# A nanobody against MtrR, one swap at a time

## The starting interface

The target is MtrR, a helix-turn-helix transcriptional regulator from Bacillota, and the binder is a 116-residue nanobody. All structures and outcomes described here are computational predictions, not measurements.

Target sequence: MKKEEKTGLTKERILLAAMEEFGEKGYAAASLNNICAAGIPKGLLYHNYENKDALYLACVKQSFSVLMNCLQEKGGDGGLQEYMEARLLFFRENKKEARLFFETLLQPPAALSEQITELKKEFDEWNRSLYRRLLSGITLRKGVTQEAAMEYFTLMQSMFNGYFSSPACSGMPFTDIVKAHETKLSVFLDYMLYGMAERGEKE

Starting nanobody: EVQLVESGGGLVQAGGSLGLSCSASGLTLSKNITGWYRQAPGKQREFVARIFSSGGTRYADTVKGRFTISRDNAKNTVYLQMNSLKPEDTAVYYCSSLNLKWELYWGQGTLVTVSS

A model of the two together, with the target as the first chain:
């Protein structure tokens, strides 16, 4: 077996063990000692990863890769319903990766925020692309430009995520926060596209 | 009460075809992600095919081109047409349905046996 193939298989073993630890406990509570107790020799771990942060960021990168595969899994035209279905399947079928994704979204380690932002870049661009597609499929009311609508989505997404990061959600188990986030997201995206109030014909 | 009922399983010769159906009560399949999974003896359950609420479809690479998932909204039923069957397709086939409230439902399964 070539040296690079052995190194690749070794990194995969370490990443799987790390994903279990970080995905179960989150960044703060996870420990490299527990990863090693799962069958990874300490010397092997440190030969492949400089520290806890490097290993965590590798796991975060994997989480975004799994998410992007789920979002690109289409059987028909991408719409709001299909987007929310793909996010649901991601969480349902990839619980450890999903925990890390939502940690980076809602409760990121402060020292790693720049690196996480870079790892998240493709997902953010995909999201903006989705919102543009949703907007192109509707007739905007008089006085609303596509640029203003995109700004509205961006701001409302930030405020929406901010709520789930706030003290209003402190004390909830993290899985309950994620469930509430995901089940409310489709409703609020619908409100952003179509509004809540019925309008009369007196304009 | 929610129920998913699979039917159509049985014994078939390699190269043959078999149609499975999954009828639902207590939920509306056109509003859910519905699909088929299979589990061979001693193996983990694996994804076979799914149909999204929009009608879009997705297949495992091992069945692409041989299996077709479809949905009849009026009958609240999802189908799996299996063609060019191989002995490695032998498994218990399960229907599943998942809604945006994160409620997942499973049928009890139907056995498909493909003999050489």
């Amino acid at each position: 077996m070539k040296k690079e193939e052995k190194t690749g298989l070794t990194k995969e073993r370490i990443l799987l063990a790390a994903m279990e630890e970080f995905g179960e406990k989150g960044y703060a509570a996870a420990s490299l000692n527990n990863i090693c107790a799962a069958g990874i020799p300490k010397g092997l771990l440190y030969h492949n990863y400089e520290n806890k942060d490097a290993l965590y960021l590798a796991c975060v990168k994997q989480s975004f890769s799994v998410l992007m595969n789920c979002l690109q899994e289409k059987g028909g035209d991408g719409g709001l319903q299909e987007y929310m279905e793909a996010r649901l399947l991601f969480f349902r079928e990839n619980k450890k990766e999903a925990r890390l994704f939502f940690e980076t979204l809602l409760q990121p380690p402060a020292a790693l925020s720049e690196q996480i932002t870079e790892l998240k870049k493709e997902f953010d661009e995909w999201n903006r692309s989705l919102y543009r597609r949703l907007l192109s499929g509707i007739t905007l009311r008089k006085g609303v430009t596509q640029e203003a609508a995109m700004e509205y989505f961006t701001l409302m997404q930030s405020m929406f995520n901010g709520y789930f990061s706030s003290p209003a959600c402190s004390g909830m188990p993290f899985t309950d926060i994620v469930k509430a986030h995901e089940t409310k997201l489709s409703v609020f995206l619908d409100y952003m596209l179509y509004g809540m109030a019925e309008r009369g014909e007196k304009e | 009460e929610v129920q998913l009922v699979e039917s159509g399983g049985g014994l078939v010769q390699a190269g043959g075809s078999l149609g499975l159906s999954c009828s639902a009560s207590g939920l509306t399949l056109s509003k859910n992600i519905t699909g088929w999974y299979r589990q061979a003896p001693g193996k983990q359950r694996e994804f076979v095919a799914r149909i999204f609420s929009s009608g879009g479809t997705r297949y495992a690479d091992t069945v692409k081109g041989r299996f077709t998932i479809s949905r009849d909204n009026a009958k609240n039923t999802v189908y799996l047409q299996m063609n060019s069957l191989k002995p490695e397709d032998t498994a218990v086939y399960y229907c599943s349905s998942l809604n945006l409230k994160w409620e997942l439902y499973w049928g009890q399964g139907t056995l498909v046996t493909v003999s050489s």

Residues are numbered sequentially along each chain, without an antibody numbering scheme.

The nanobody sits on a largely helical patch that mixes glutamates with exposed leucines. In CDR1, Ile33 rests on target Glu85 and Leu89, as does Phe52 of CDR2. Also in CDR2, Ser53 hydrogen-bonds to target Gln81 and Glu85, and Ser54 to Glu82, while Arg50 and Arg58 form salt bridges with target Glu93 and Glu73, respectively. In CDR3, Leu98 meets target Leu88 and Arg92, Leu100 meets Met84 and Glu85, and Trp102 lies against Leu88, Phe91, Lys179, Glu182 and Thr183.

Each step alters the nanobody and is compared with the parent sequence, the best design up to that point.

## Around target Glu85 and the tip of CDR3

Problem: What happens with threonine in place of Ile33 in CDR1 and methionine in place of Leu100 in CDR3?

Solution: The calculation strongly favors the pair, which becomes the parent sequence. Thr33 only grazes target Glu85 and gives up Leu89, while Met100 keeps leucine's partners, Met84 and Glu85. Binder Leu98 now reaches target Leu89, and Phe52 shifts from Leu89 to Ala86. This step alone cannot credit either swap.

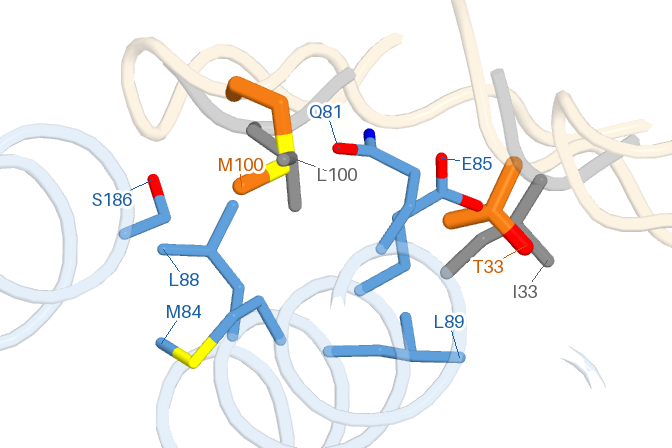
Met100 and Thr33 near target Met84, Glu85, Leu88 and Leu89, with old side chains gray, new ones orange and target residues blue. The close-ups each come from a single predicted structure, whose polar contacts are dashed; the text counts only contacts that most of the models share.

Problem: How does the design fare with arginine in place of Phe52 in CDR2 and leucine in place of Met100?

Solution: Together they are predicted to destabilize the complex greatly. Phe52 covers target Glu82, Glu85 and Ala86 in the parent sequence, and Met100 covers Met84 and Glu85. The variant has no reliable placement, so its contacts cannot be read.

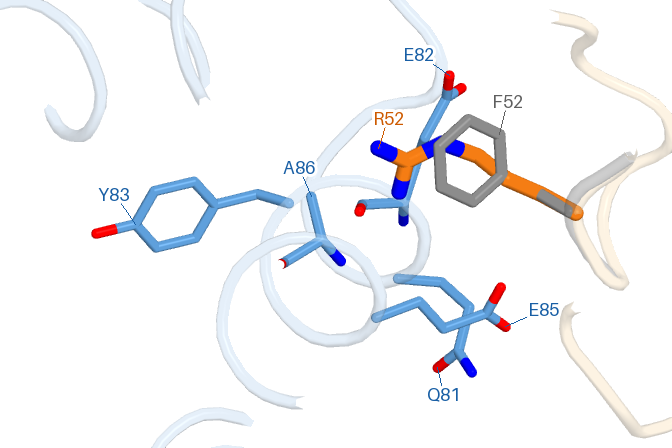
Arginine in place of Phe52, overlaid on the earlier design's pose near target Glu82, Glu85 and Ala86.

Problem: What does glycine in place of Lys101 do in CDR3?

Solution: It is predicted to be very harmful, and the binding position becomes uncertain. Lys101 only brushes target Lys179 and Thr183, so lost contacts explain little. Glycine's flexibility may loosen the loop that presents binder Met100 and Trp102.

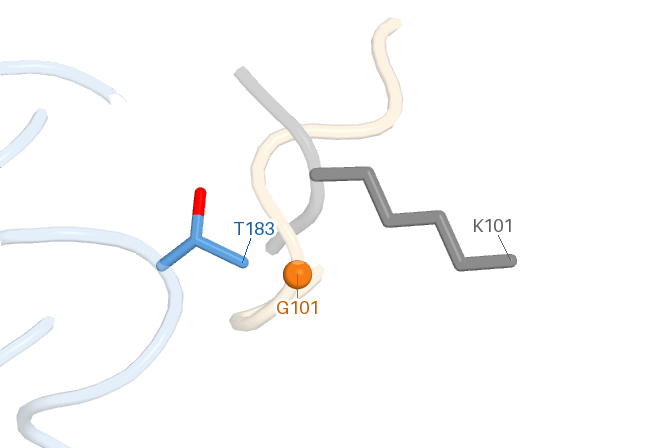
Glycine in place of Lys101, near target Thr183.

Problem: What about arginine in place of Phe52 on its own?

Solution: The calculation strongly disfavors it. The ring's contacts with target Glu82, Glu85 and Ala86 give way to an unsettled model. Although the surface is acidic, a flexible, charged chain seems a poor substitute for a flat ring.

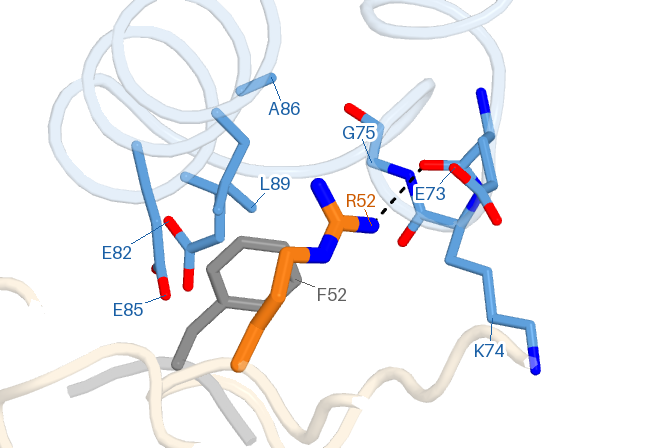
Arginine in place of Phe52, near target Glu82, Glu85, Ala86 and Leu89.

Problem: And leucine in place of Met100 on its own?

Solution: This is predicted to destabilize the complex, so methionine stays. Both residues lie against target Met84 and Glu85, but the longer, unbranched methionine may mold to them better. That suggests Met100 contributes to the gain in the first step.

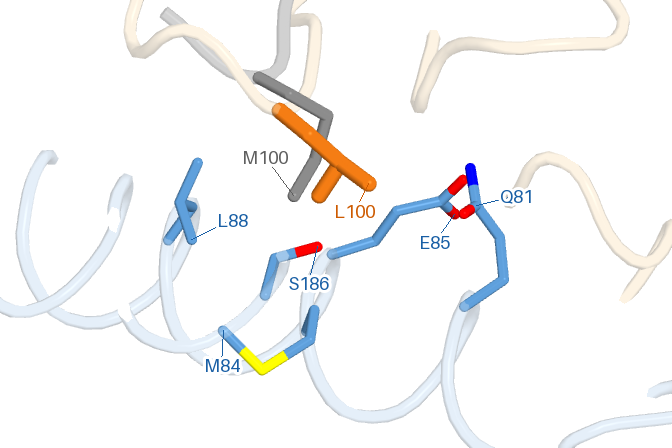
Leucine in place of Met100, near target Met84, Glu85 and Leu88.

## CDR1, CDR3 and the central helix

Problem: What follows from arginine in place of Asn32 in CDR1 and isoleucine in place of Asn99 in CDR3?

Solution: Considerable harm is predicted. Asn32 skims target Glu85 and Asn99 skims Leu88, and neither replacement holds a lasting contact. Binder Ser53 loses both hydrogen bonds to target Glu85, and Leu98 leaves Arg92, although binder Lys64 gains a salt bridge to target Glu73. One or both asparagines may help shape the loops.

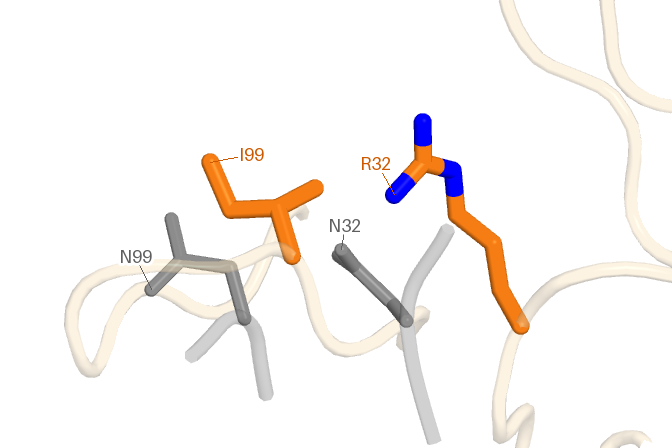
Arginine in place of Asn32 and isoleucine in place of Asn99, with no target residue close enough to draw.

Problem: How does isoleucine in place of Thr33 work together with phenylalanine in place of Leu98?

Solution: The pair is predicted to stabilize the complex and is carried forward. Ile33 again lies against target Glu85 and Leu89. Phe98 meets the same target residues as leucine, Leu88, Leu89 and Arg92, with a broader face. Fuller nonpolar cover of this helix is a plausible reason, though the two contributions cannot be separated.

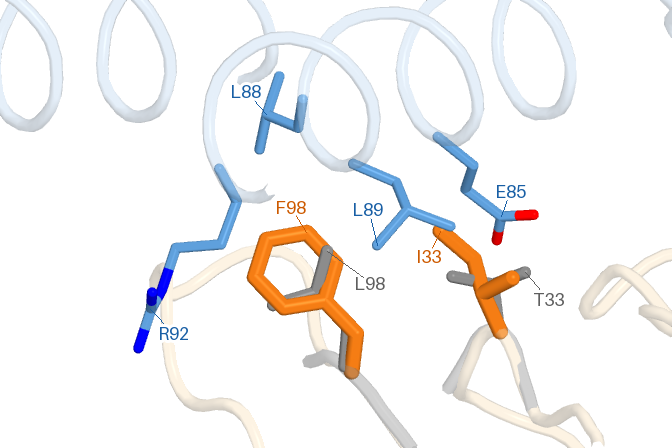
Phe98 and Ile33 near target Glu85, Leu88, Leu89 and Arg92.

Problem: What does arginine in place of Phe52 do in this new parent sequence?

Solution: It is heavily disfavored by the calculation. Phe52 touches target Lys74, Glu82, Glu85 and Ala86, whereas Arg52 forms a salt bridge with Glu85, hydrogen-bonds to the Glu82 backbone and touches Leu89. Elsewhere, charge pairs rearrange and binder Trp102 loses its backbone hydrogen bond to target Arg92. The new polar bonds apparently do not make up for the ring.

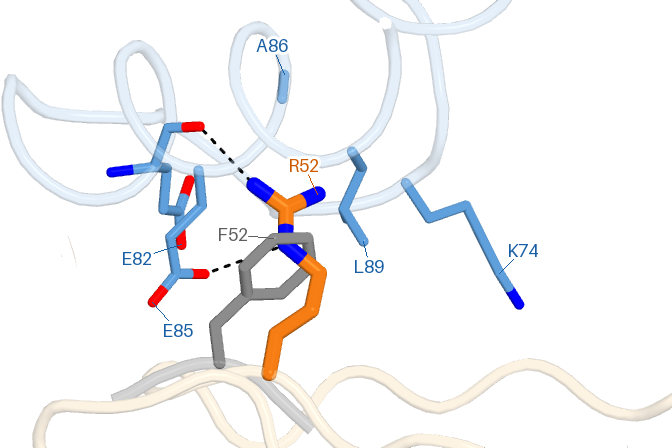
Arginine in place of Phe52, near target Lys74, Glu82, Glu85 and Leu89.

Problem: What is the effect of glutamate in place of Leu104 in CDR3?

Solution: A large destabilization is predicted. Leu104 rests on target Arg92, and glutamate keeps that contact while adding a salt bridge. However, binder Trp102 loses its hold on target Arg92 and Thr183, and binder Arg50 comes close to the like charge of Arg92. The new pairing may cost more in its surroundings than it earns.

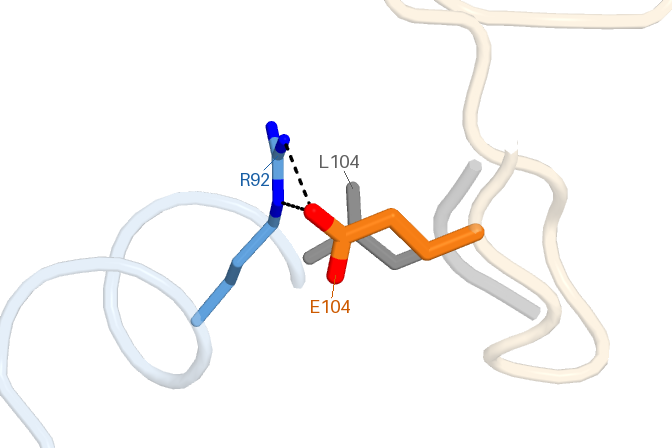
Glutamate in place of Leu104, beside target Arg92.

Problem: How does leucine in place of Ile33 compare?

Solution: Leucine is predicted to be helpful and joins the parent sequence. It touches target Glu85 and Leu89, just as isoleucine does, but its neighbors shift. Binder Phe47 and Arg50 engage target Lys74, and Phe52 gains Gly75 while leaving Ala86. Binder Tyr37 lets go of target Glu93. Branching farther from the backbone may let the nanobody settle differently.

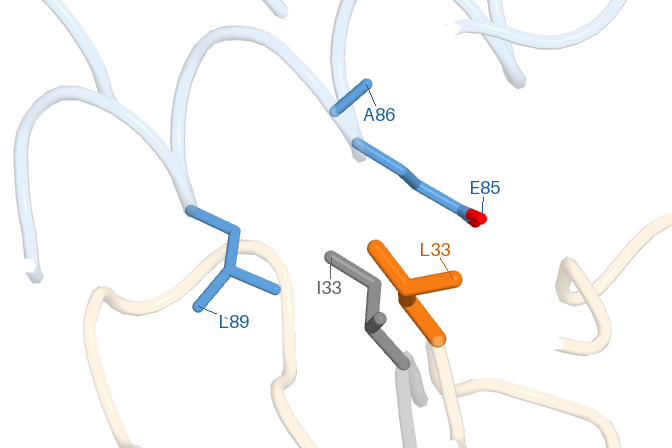
Leucine in place of Ile33, near target Glu85, Ala86 and Leu89.

Problem: What comes of aspartate in place of Leu104?

Solution: The calculation disfavors it by a wide margin. Leu104 now spans target Leu89, Arg92 and Glu93, while aspartate offers only a salt bridge to Arg92. Binder Phe47 and Arg50 also lose target Lys74. A short, charged side chain probably leaves this patch poorly covered.

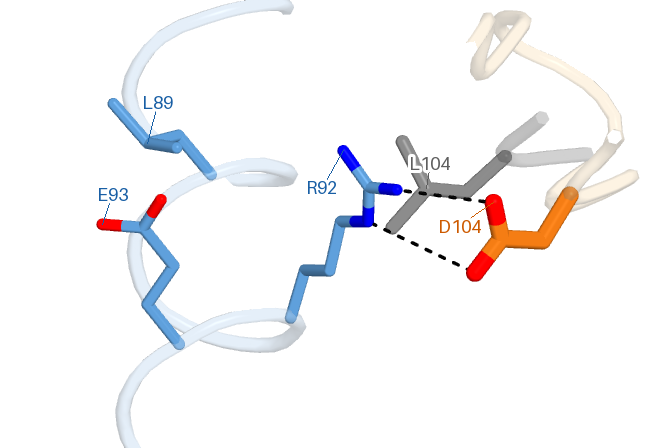
Aspartate in place of Leu104, near target Leu89, Arg92 and Glu93.

Problem: What changes with tyrosine in place of Phe52?

Solution: Tyrosine is predicted to be harmful. It keeps target Glu82 and Glu85 and adds a hydrogen bond to the Lys74 backbone, but loses the contacts with Gly75 and Gly76. Glycines allow a ring to approach closely, and the added hydroxyl may spoil that fit.

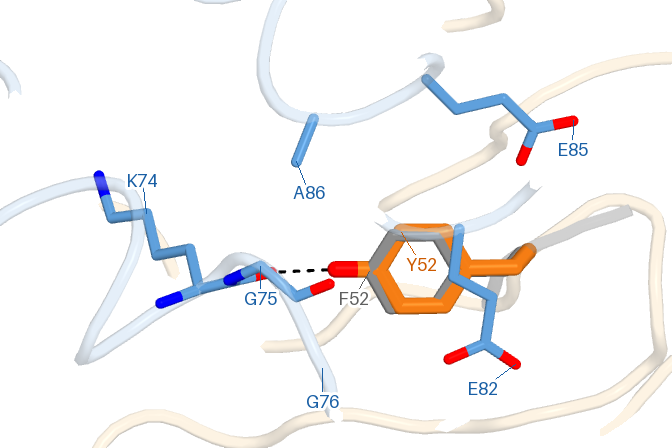
Tyrosine in place of Phe52, near target Lys74, Gly75, Gly76, Glu82 and Glu85.

Problem: How does serine in place of Leu33 fare?

Solution: The swap is predicted to destabilize the complex substantially. Serine still touches target Glu85 but falls short of Leu89, and binder Arg50 loses its hydrogen bond to the target Lys74 backbone. A small polar residue likely leaves a gap that leucine fills.

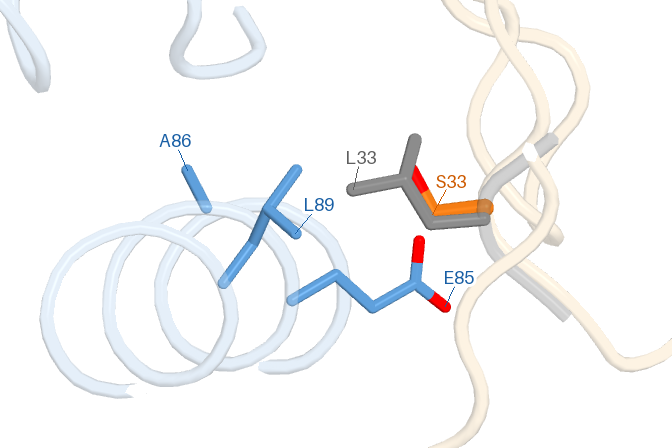
Serine in place of Leu33, near target Glu85 and Leu89.

Problem: What about phenylalanine in place of Leu104?

Solution: It too is predicted to be very harmful. The ring meets the same target residues, Leu89, Arg92 and Glu93, yet binder Phe47 and Arg50 lose target Lys74, and Phe52 loses Gly75. Its bulk may shift the nanobody. Taken with the two acidic swaps, this suggests that both shape and nonpolar character matter here.

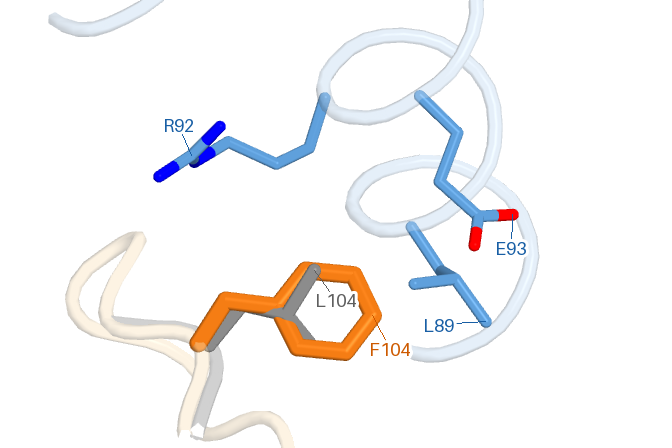
Phenylalanine in place of Leu104, near target Leu89, Arg92 and Glu93.

## CDR2, from the target's glycine loop to Glu85

Problem: What results from tyrosine in place of Phe52 together with lysine in place of Arg58?

Solution: The combination is disfavored by the calculation. Tyr52 trades target Gly75, Gly76 and Glu85 for Lys74 and Ala86, keeping Glu82. Arg58 lies along target Lys74 and Gly76 and pairs with Asp77, whereas Lys58 turns to Glu73 and the Cys70 backbone. Binder Phe47 and Arg50 also release target Lys74.

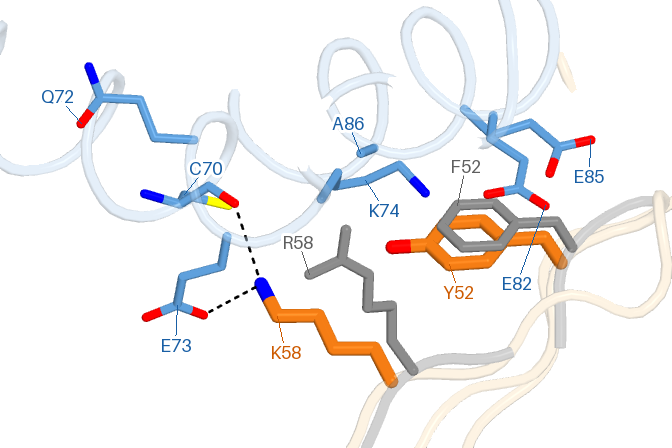
Tyr52 and Lys58 near target Cys70, Glu73, Lys74, Glu82 and Ala86.

Problem: What does lysine in place of Arg58 do alone?

Solution: It is predicted to be harmless but brings no clear gain, so arginine stays. Lysine keeps the contacts with target Lys74 and Gly76 and the salt bridge to Asp77. Either long, positive side chain seems to serve, which points to tyrosine as the likely liability in the previous step.

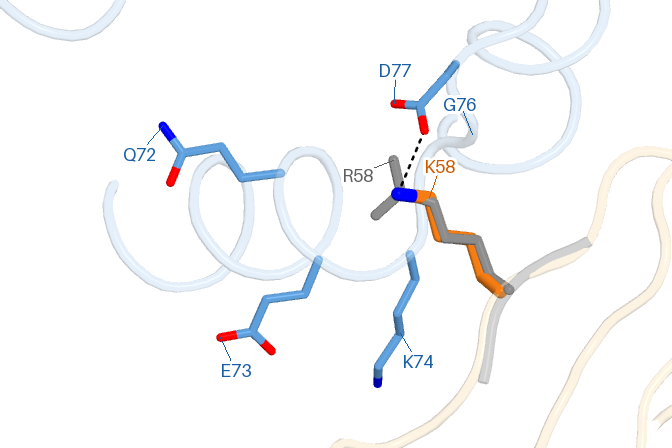
Lysine in place of Arg58, near target Lys74, Gly76 and Asp77.

Problem: How does the design respond to leucine in place of Phe52?

Solution: Severe destabilization is predicted. Where the ring bridges target Gly75, Gly76, Glu82 and Glu85, the leucine variant finds no dependable position. Being nonpolar appears insufficient without the ring's breadth and flatness.

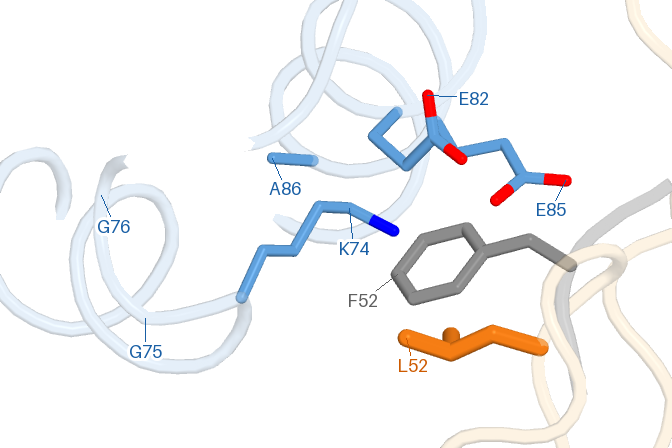
Leucine in place of Phe52, near target Gly75, Gly76, Glu82 and Glu85.

Problem: What happens with arginine in place of Ser53 in CDR2?

Solution: The calculation disfavors it. Ser53 hydrogen-bonds to target Glu85 through both backbone and side chain. Arginine keeps the backbone bond, lies against Glu85 and forms a salt bridge with it, but binder Met100 loses target Met84. The larger residue may disturb its neighbors for little return.

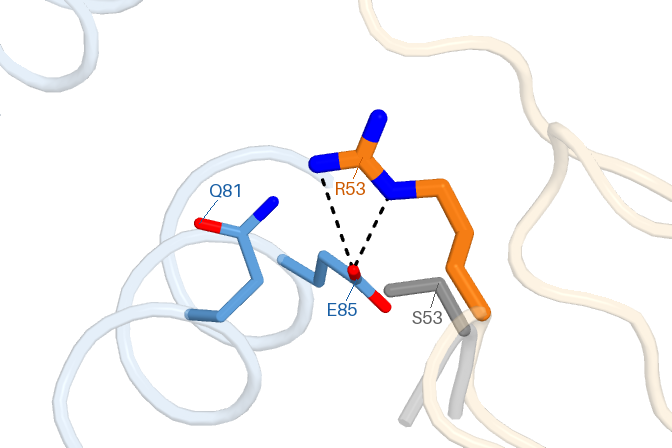
Arginine in place of Ser53, near target Gln81 and Glu85.

## The whole interface

The best design carries leucine in place of Ile33, phenylalanine in place of Leu98 and methionine in place of Leu100. The calculation strongly favors it over the starting nanobody and models its interface with confidence.

Final nanobody: EVQLVESGGGLVQAGGSLGLSCSASGLTLSKNLTGWYRQAPGKQREFVARIFSSGGTRYADTVKGRFTISRDNAKNTVYLQMNSLKPEDTAVYYCSSFNMKWELYWGQGTLVTVSS

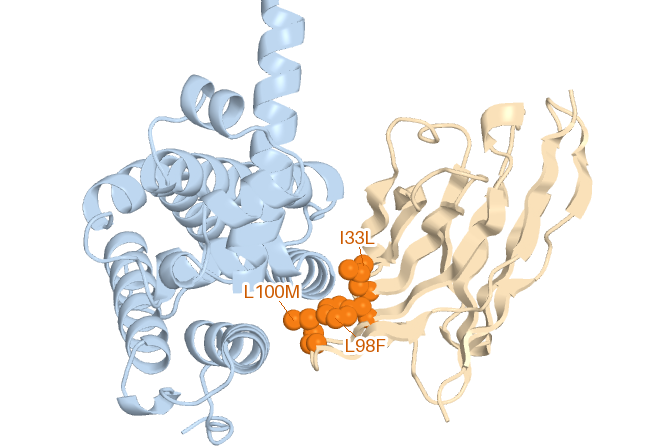
The final complex, with the target pale blue, the binder pale orange and the side chains that differ from the start as orange spheres.

The predictions favor well-fitted nonpolar cover of the target helix from Met84 to Glu93. Binder Leu33 lies on Glu85 and Leu89, Met100 on Met84, Glu85 and Leu88, and Leu104 on Leu89, Arg92 and Glu93. Phe98, favored only as part of a pair, covers Leu88, Leu89 and Arg92. Trp102, never varied, reaches from this helix to target Val178, Lys179, Glu182 and Thr183.

In CDR2, the predictions favor phenylalanine at 52 against the target's glycine loop, a small hydrogen-bonding serine at 53 for target Glu85, and arginine or lysine at 58 for target Asp77. Binder Ser54 bonds to target Glu82, and Phe47 and Arg50 hold target Lys74.

The swaps to avoid, by these predictions, are arginine, leucine or tyrosine at 52, serine at 33, an acid or phenylalanine at 104, and arginine at 53. Lys101 and the Asn32 and Asn99 pair are best left alone despite their faint contacts. Charged as this target is, the calculation favors a close fit over an extra salt bridge.